A phenylalanine in a loop of bovine interleukin-2 lay at the heart of this binding site, with hydrophobic neighbors around it and charged residues farther out. The binder was a helical minibinder of 93 residues. Every structure and binding effect described here was computed, not measured.

Target sequence: APTSSSTGNTMKEVKSLLLDLQLLLEKVKNPENLKLSRMHTFDFYVPKVNATELKHLKCLLEELKLLEEVLNLAPSKNLNPREIKDSMDNIKRIVLELQGSETRFTCEYDDATVNAVEFLNKWITFCQSIYSTMT

Starting binder: SIKEEYLKILREILATVEKVKNNPELVKTGKQKKRLERFEELANEIIEEVKKAPDSDEAKLELLRQEISVLKKLVAMLIEAIKEIAKKLKEKQ

A model of the two together, with the target as the first chain:
């Protein structure tokens, strides 16, 4: 199969997605930002299987929207709402571009939930795995 | 009072969740049901904190207001998603 410009563009978008997830993780890991409320203990579903295929990225978006609302609670100088929104919007844009027109894939989630840090780490690891297979 | 307003909103959230959770035309999966049950759990926890909070504790009452606002948004988002999935399933029939 051809691998030139299409593969390079995909690698660029996966790297951009990875950087945005890492930025979000750094904000969530800061205990000053997330110690104030029971809502910050909200748990998230993660995929049942660590697949290395781009189609699984759609499974991020449903839970990411919930994380965005949780992060809007108790904004501070260290947790800029505009910066969070911009990062979330960029992640959503990239995921929609990378998943393409695949509409028949159904996400399967583990029965257990994880906290926001674990959620982001899981998806960062997923993106790192995908990026590694492209290099 | 402020506390009475908060409790009214929380009870409306609980009533809405109960109605959707018990509608088999809407709730099709265990994940949907578990998430609705989690929202009920959070609403009940916030209700108890509203009842305990002193009327004079402005910082605590403001935090509770913010929690109620976020919970209300989360519930609305889930219910909209549940309804959209149910609509798509009917369109395949």
């Amino acid at each position: 199969a051809p691998t030139s410009s299409s593969t390079g563009n995909t690698m660029k978008e996966v790297k951009s997605l990875l950087l945005d997830l890492q930025l979000l993780l750094e904000k969530v890991k800061n205990p000053e930002n997330l110690k104030l409320s029971r809502m910050h203990t909200f748990d998230f579903y993660v995929p049942k299987v660590n697949a290395t295929e781009l189609k699984h990225l759609k499974c991020l978006l449903e839970e990411l929207k919930l994380l965005e609302e949780v992060l809007n609670l108790a904004p501070s100088k260290n947790l800029n709402p505009r910066e969070i929104k911009d990062s979330m919007d960029n992640i959503k844009r990239i995921v929609l571009e990378l998943q393409g027109s695949e509409t028949r894939f159904t996400c399967e989630y583990d029965d257990a939930t994880v906290n926001a840090v674990e959620f982001l780490n899981k998806w960062i690891t997923f993106c790192q795995s995908i990026y590694s297979t492209m290099t | 009072s402020i506390k009475e307003e908060y409790l009214k909103i929380l009870r409306e959230i609980l009533a809405t969740v109960e109605k959707v959770k018990n509608n088999p035309e809407l709730v099709k999966t265990g994940k949907q049901k578990k998430r609705l049950e989690r929202f009920e759990e959070l609403a009940n926890e916030i209700i108890e904190e509203v009842k305990k909070a002193p009327d004079s504790d402005e910082a605590k009452l403001e935090l509770l207001r913010q929690e109620i606002s976020v919970l209300k948004k989360l519930v609305a988002m889930l219910i909209e998603a549940i309804k959209e999935i149910a609509k798509k399933l009917k369109e395949k029939q």

Each step made substitutions in the best design so far, called the reference, and was judged against it.

The first step, Lys31Tyr/Glu49Asp, was predicted to worsen recognition of the target. In binder helix 2, Lys31 had rested against target Tyr45 and Tyr109 and formed a salt bridge with target Glu63. Tyrosine kept the aromatic contacts but replaced the bridge with a hydrogen bond. Asp49 paired with target Arg38, which binder Glu45 released. Either substitution could have been responsible, and neither was kept.

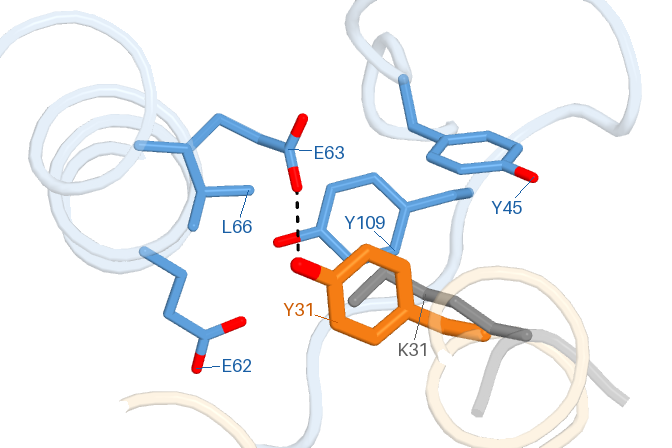
Lys31Tyr near target Tyr45, Glu63 and Tyr109, with the old side chain gray, the new one orange and target residues blue. In every panel, a dashed line is a polar contact in that particular model; the text goes by what most predictions agree on, which may be fewer bonds.

Under Gln66Leu, in helix 3, the modelled affinity moved downward. Both side chains lay against target Leu73, but only glutamine hydrogen-bonded to the backbone of target Ala74. Leucine has no polar group to offer, which probably explained the cost.

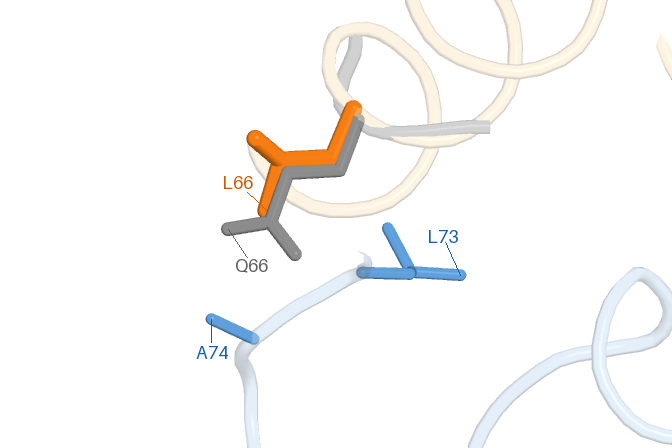
Gln66Leu beside target Leu73 and Ala74.

Given Arg35Tyr/Arg38Leu, in helix 2, predicted binding stayed about level. Like the arginine, Tyr35 touched target Phe42 and Tyr45; it also reached target Leu66 and exchanged a salt bridge with target Glu63 for a hydrogen bond. Binder position 38 went from grazing target Thr41 to lying against Phe42. Added packing may have offset the lost charge pair. The reference stood.

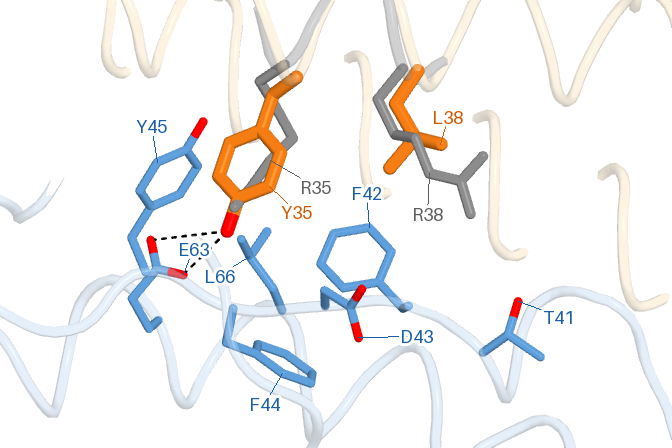
Arg35Tyr/Arg38Leu with target Phe42, Tyr45 and Glu63.

The Lys31Trp variant was modelled to bind slightly less tightly than the reference. Tryptophan preserved the contacts with target Tyr45 and Tyr109 but gave up the bridge to Glu63. Together with the tyrosine variant, this suggested that lysine, with a nonpolar stem and a charged tip, suited the spot better than a ring.

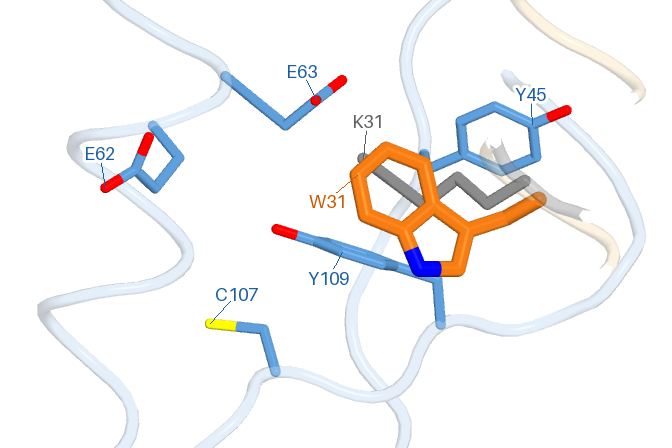
Lys31Trp among target Tyr45, Glu63 and Tyr109.

The Arg35Ile variant was expected to bind far less tightly. A short, branched side chain replaced one that had spanned target Phe42, Tyr45 and Glu63. The binder could no longer be placed reliably, so there were no new contacts to explain the size of the drop.

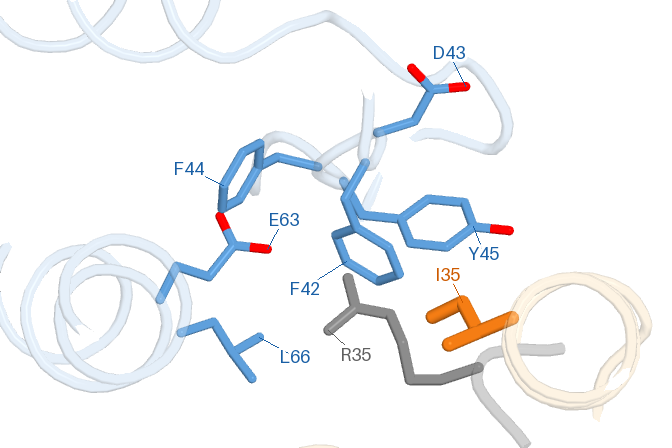
Arg35Ile with target Phe42, Tyr45 and Glu63.

Taken together, Lys34Ile/Glu49Phe/Val70Gln appeared in the prediction to disfavor binding strongly. Again, no dependable arrangement emerged. Binder Lys34 and Glu49 had only skimmed the target, whereas Val70 in helix 3 had nestled against target Met39 and Leu73. A polar amide on that hydrophobic patch was a plausible cause, though it was not tested alone.

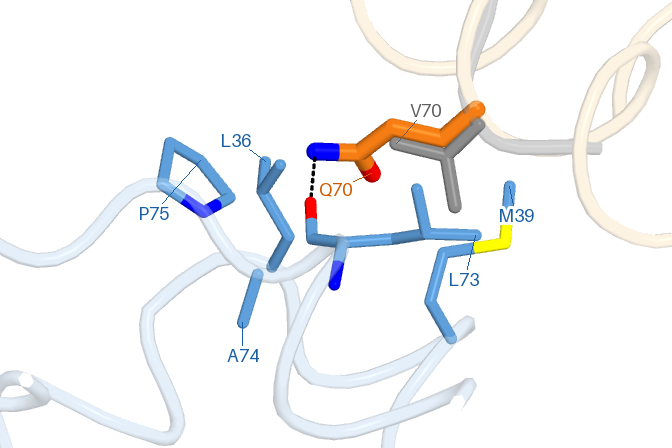
Val70Gln near target Met39 and Leu73, with the old binder laid onto the new pose.

With Leu78Thr/Ile85Tyr, recognition of the target was predicted to improve. Neither helix 3 position had held a steady contact. Afterward, Thr78 just brushed target Leu66, Tyr85 still had no lasting partner, and binder Met77 gained contact with Leu66. These small shifts did not clearly explain the gain. The variant became the reference.

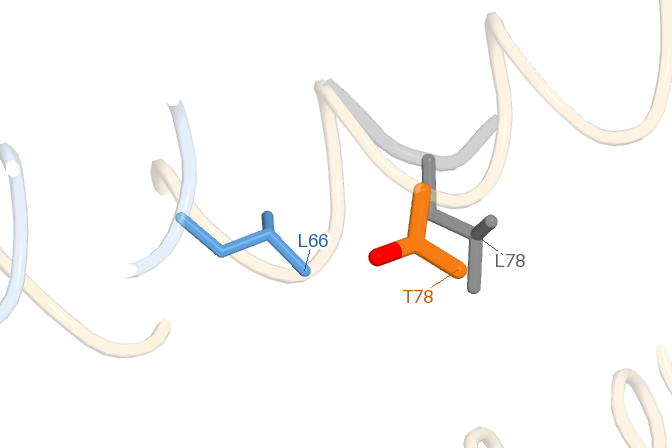
Leu78Thr beside target Leu66.

Under Tyr6Phe/Arg38Lys/Gln66Lys, the computed affinity hardly moved. Position 6, in binder helix 1, stayed out of the interface. Binder position 38 traded a hydrogen bond to target Thr41 for contact with Phe42, while Lys66 kept target Leu73 but lost the bond to Ala74. Binder Glu49 gained a bridge to target Arg38. Gains and losses may have cancelled, and nothing was carried forward.

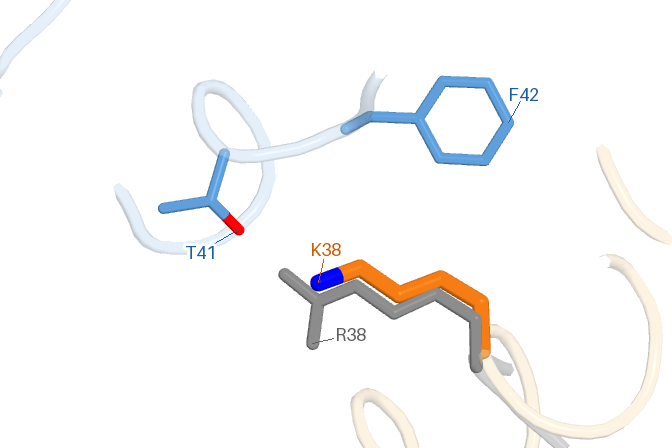
Arg38Lys near target Thr41 and Phe42.

Given Glu49Asp/Met77Ile/Lys88Ile, predicted binding rose. Asp49 formed a salt bridge with target Arg38, which the glutamate had scarcely touched. In helix 3, Ile77 held target Lys65 and Leu66 but let go of Glu69. Ile88 settled against target Arg104 and Thr106, where lysine had found no steady partner, perhaps because an uncharged side chain approaches arginine more easily. No single substitution could be credited, and all three entered the reference.

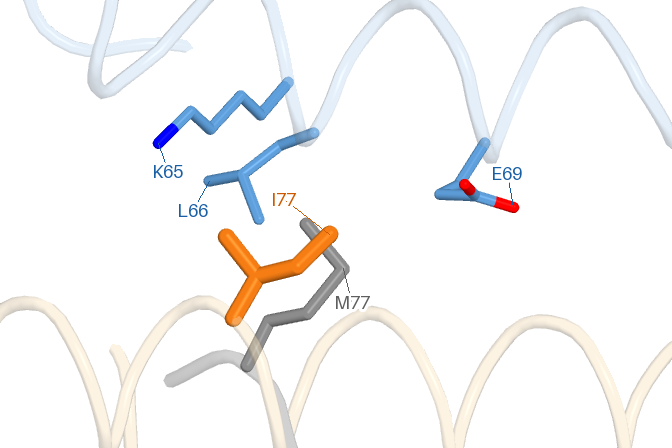
Met77Ile with target Lys65, Leu66 and Glu69.

The Gln66Met/Glu67Asp variant was modelled to bind less tightly than this reference. Met66 made fuller contact with target Leu73. Asp67 retained target Ser37 and Met39 but lost the glutamate's packing and salt bridge with target Arg38, and binder Glu45 lost its bridge too. Aspartate, one carbon shorter, may have lacked the reach.

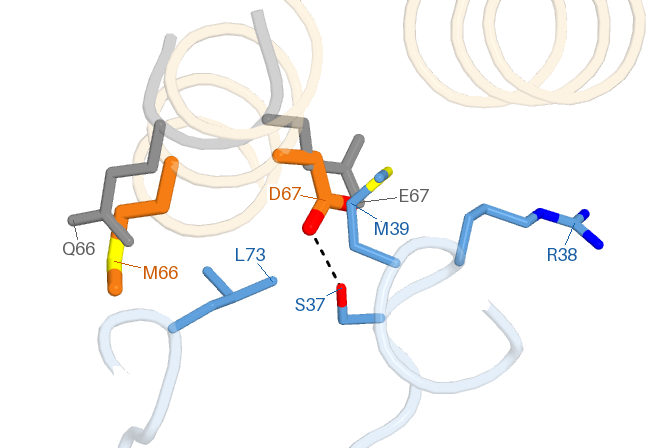
Gln66Met/Glu67Asp with target Ser37, Arg38, Met39 and Leu73.

The Ala81Gln variant was expected to bind slightly more tightly. Alanine at this helix 3 position had made no stable contact. The longer glutamine lay against target Glu62 and hydrogen-bonded to its backbone, the likely source of the small gain. Gln81 joined the reference.

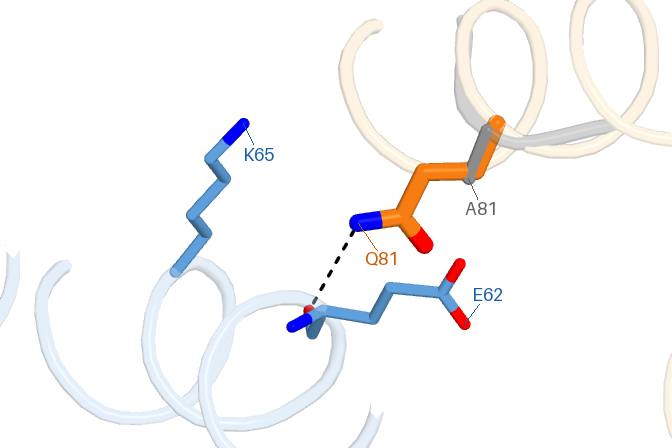
Ala81Gln near target Glu62 and Lys65.

As a pair, Phe39Ile/Gln81Arg appeared in the model to disfavor binding slightly. Arg81 kept the glutamine's contacts and added bridges to target Glu62 and Glu63, but binder Lys31 lost its own bridge to Glu63. In helix 2, Ile39 only grazed target Phe42, where two aromatic rings had met. Poorer packing or competition for Glu63 may have outweighed the new bridges.

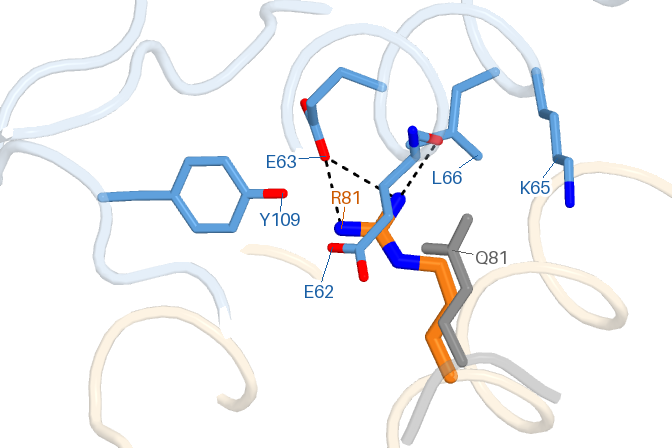
Gln81Arg beside target Glu62 and Glu63.

With Leu42Ala/Glu45Trp/Leu64Glu, recognition was predicted to continue essentially unaltered. In helix 2, Ala42 surrendered nearly all of leucine's contact with target Arg38, Met39 and Phe42, and Trp45 leaned on target Arg38 without the former salt bridge. Binder position 64 lost a marginal touch on that arginine. The broad tryptophan ring may have compensated, but the contacts left this unclear. The reference was retained.

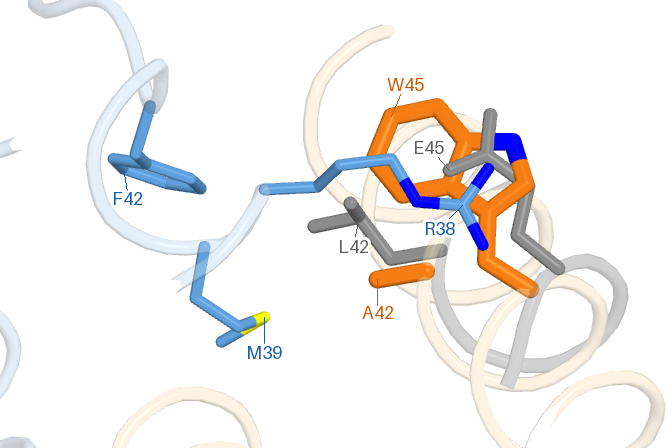
Leu42Ala/Glu45Trp with target Arg38, Met39 and Phe42.

Under Lys34Tyr/Arg35Ile, the computed affinity remained about the same. Ile35 kept target Phe42 but lost Asp43, Tyr45 and Glu63, while Tyr34 rested on target Tyr45, which lysine had only brushed. Arg35Ile alone had been very costly in the starting design, so either the neighboring tyrosine or the substitutions adopted since may have cushioned it. The pair was not kept.

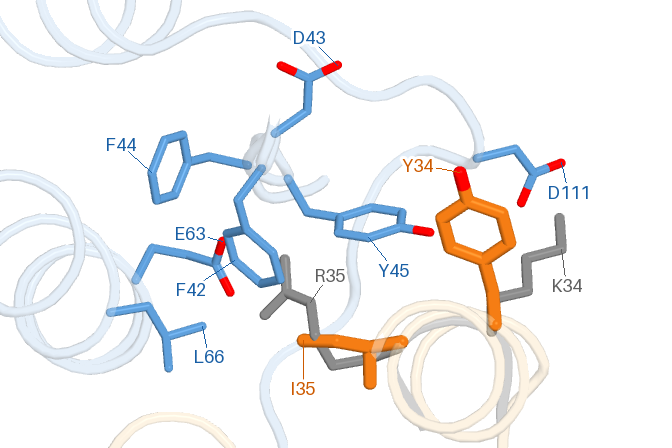
Lys34Tyr/Arg35Ile near target Phe42, Tyr45 and Glu63.

Given Arg35Asn/Thr78Ile, modelled binding stayed roughly level. Asn35 retained only a faint touch on target Tyr45 out of the arginine's contacts, while Ile78 met target Leu66 more fully than threonine had. Hydrophobic packing may have balanced the loss, and the reference did not change.

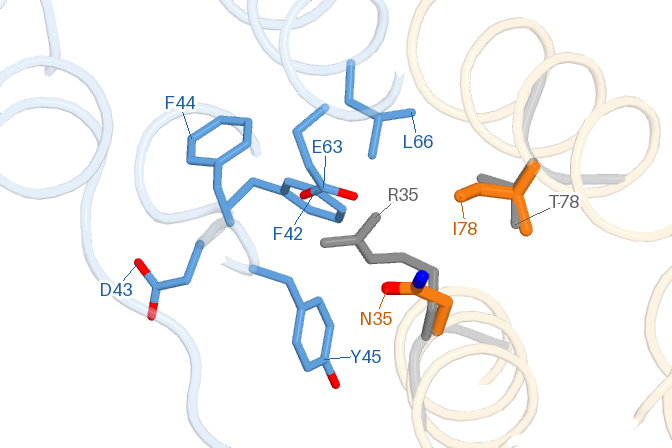
Arg35Asn/Thr78Ile with target Phe42, Tyr45 and Leu66.

Taken together, Glu41Lys/Gln81Glu/Ile88Glu appeared slightly unfavorable to predicted binding. Binder position 41 had no steady contact either way. Glu81 lost the backbone bond to target Glu62 and put a negative charge near Glu63, probably meeting repulsion. Glu88 exchanged packing against target Arg104 and Thr106 for a bridge to Lys58. The variant was set aside.

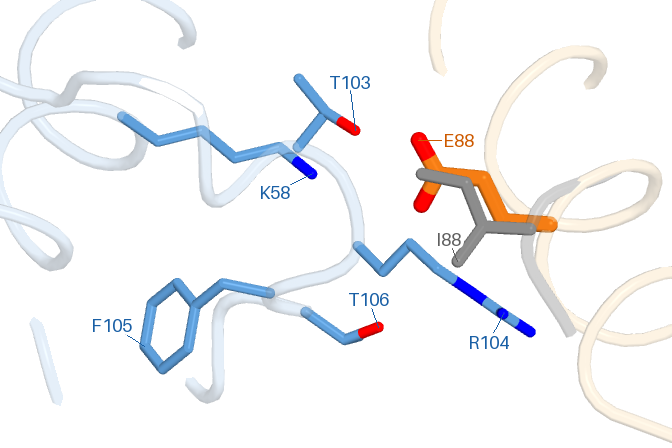
Ile88Glu among target Lys58, Arg104 and Thr106.

The best design therefore carried Glu49Asp/Met77Ile/Leu78Thr/Ala81Gln/Ile85Tyr/Lys88Ile. It was predicted to bind far better than the start, with a confidently modelled interface.

Final binder: SIKEEYLKILREILATVEKVKNNPELVKTGKQKKRLERFEELANEIIEDVKKAPDSDEAKLELLRQEISVLKKLVAITIEQIKEYAKILKEKQ

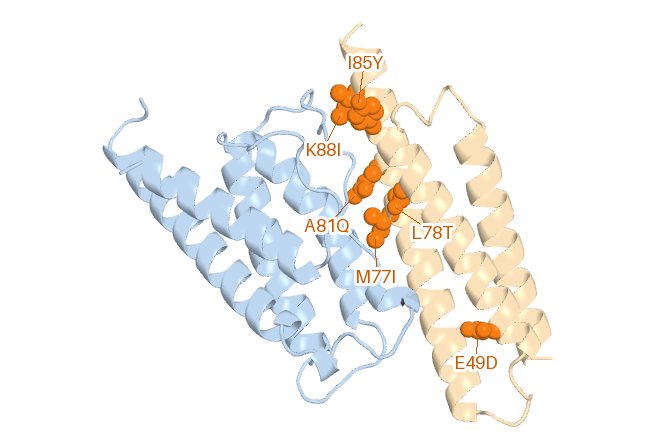
The final complex, with the target pale blue, the binder pale orange and side chains that differ from the start as orange spheres.

Overall, the predictions favored two helices covering the target's Met39, Phe42, Leu66 and Leu73 with hydrophobic side chains, here binder Phe39, Leu42, Val70, Leu71, Leu74 and Ile77. Around that core, they favored acidic residues facing target Arg38, namely binder Glu67, Asp49 and the more replaceable Glu45, and binder Lys31 facing target Tyr45, Tyr109 and Glu63. Binder Arg35 made extensive contacts but could be exchanged in some combinations. Glutamines at binder positions 66 and 81 supplied bonds to the target backbone, while Thr78, Tyr85 and Ile88 were favored as parts of larger changes.

The predictions argued against aromatic rings at binder position 31, leucine at 66 and an unsupported isoleucine at 35. Less certainly, since these came with other substitutions, they also discouraged losing the ring at 39, shortening the acid at 67, making 70 polar, and placing acids at 81 and 88.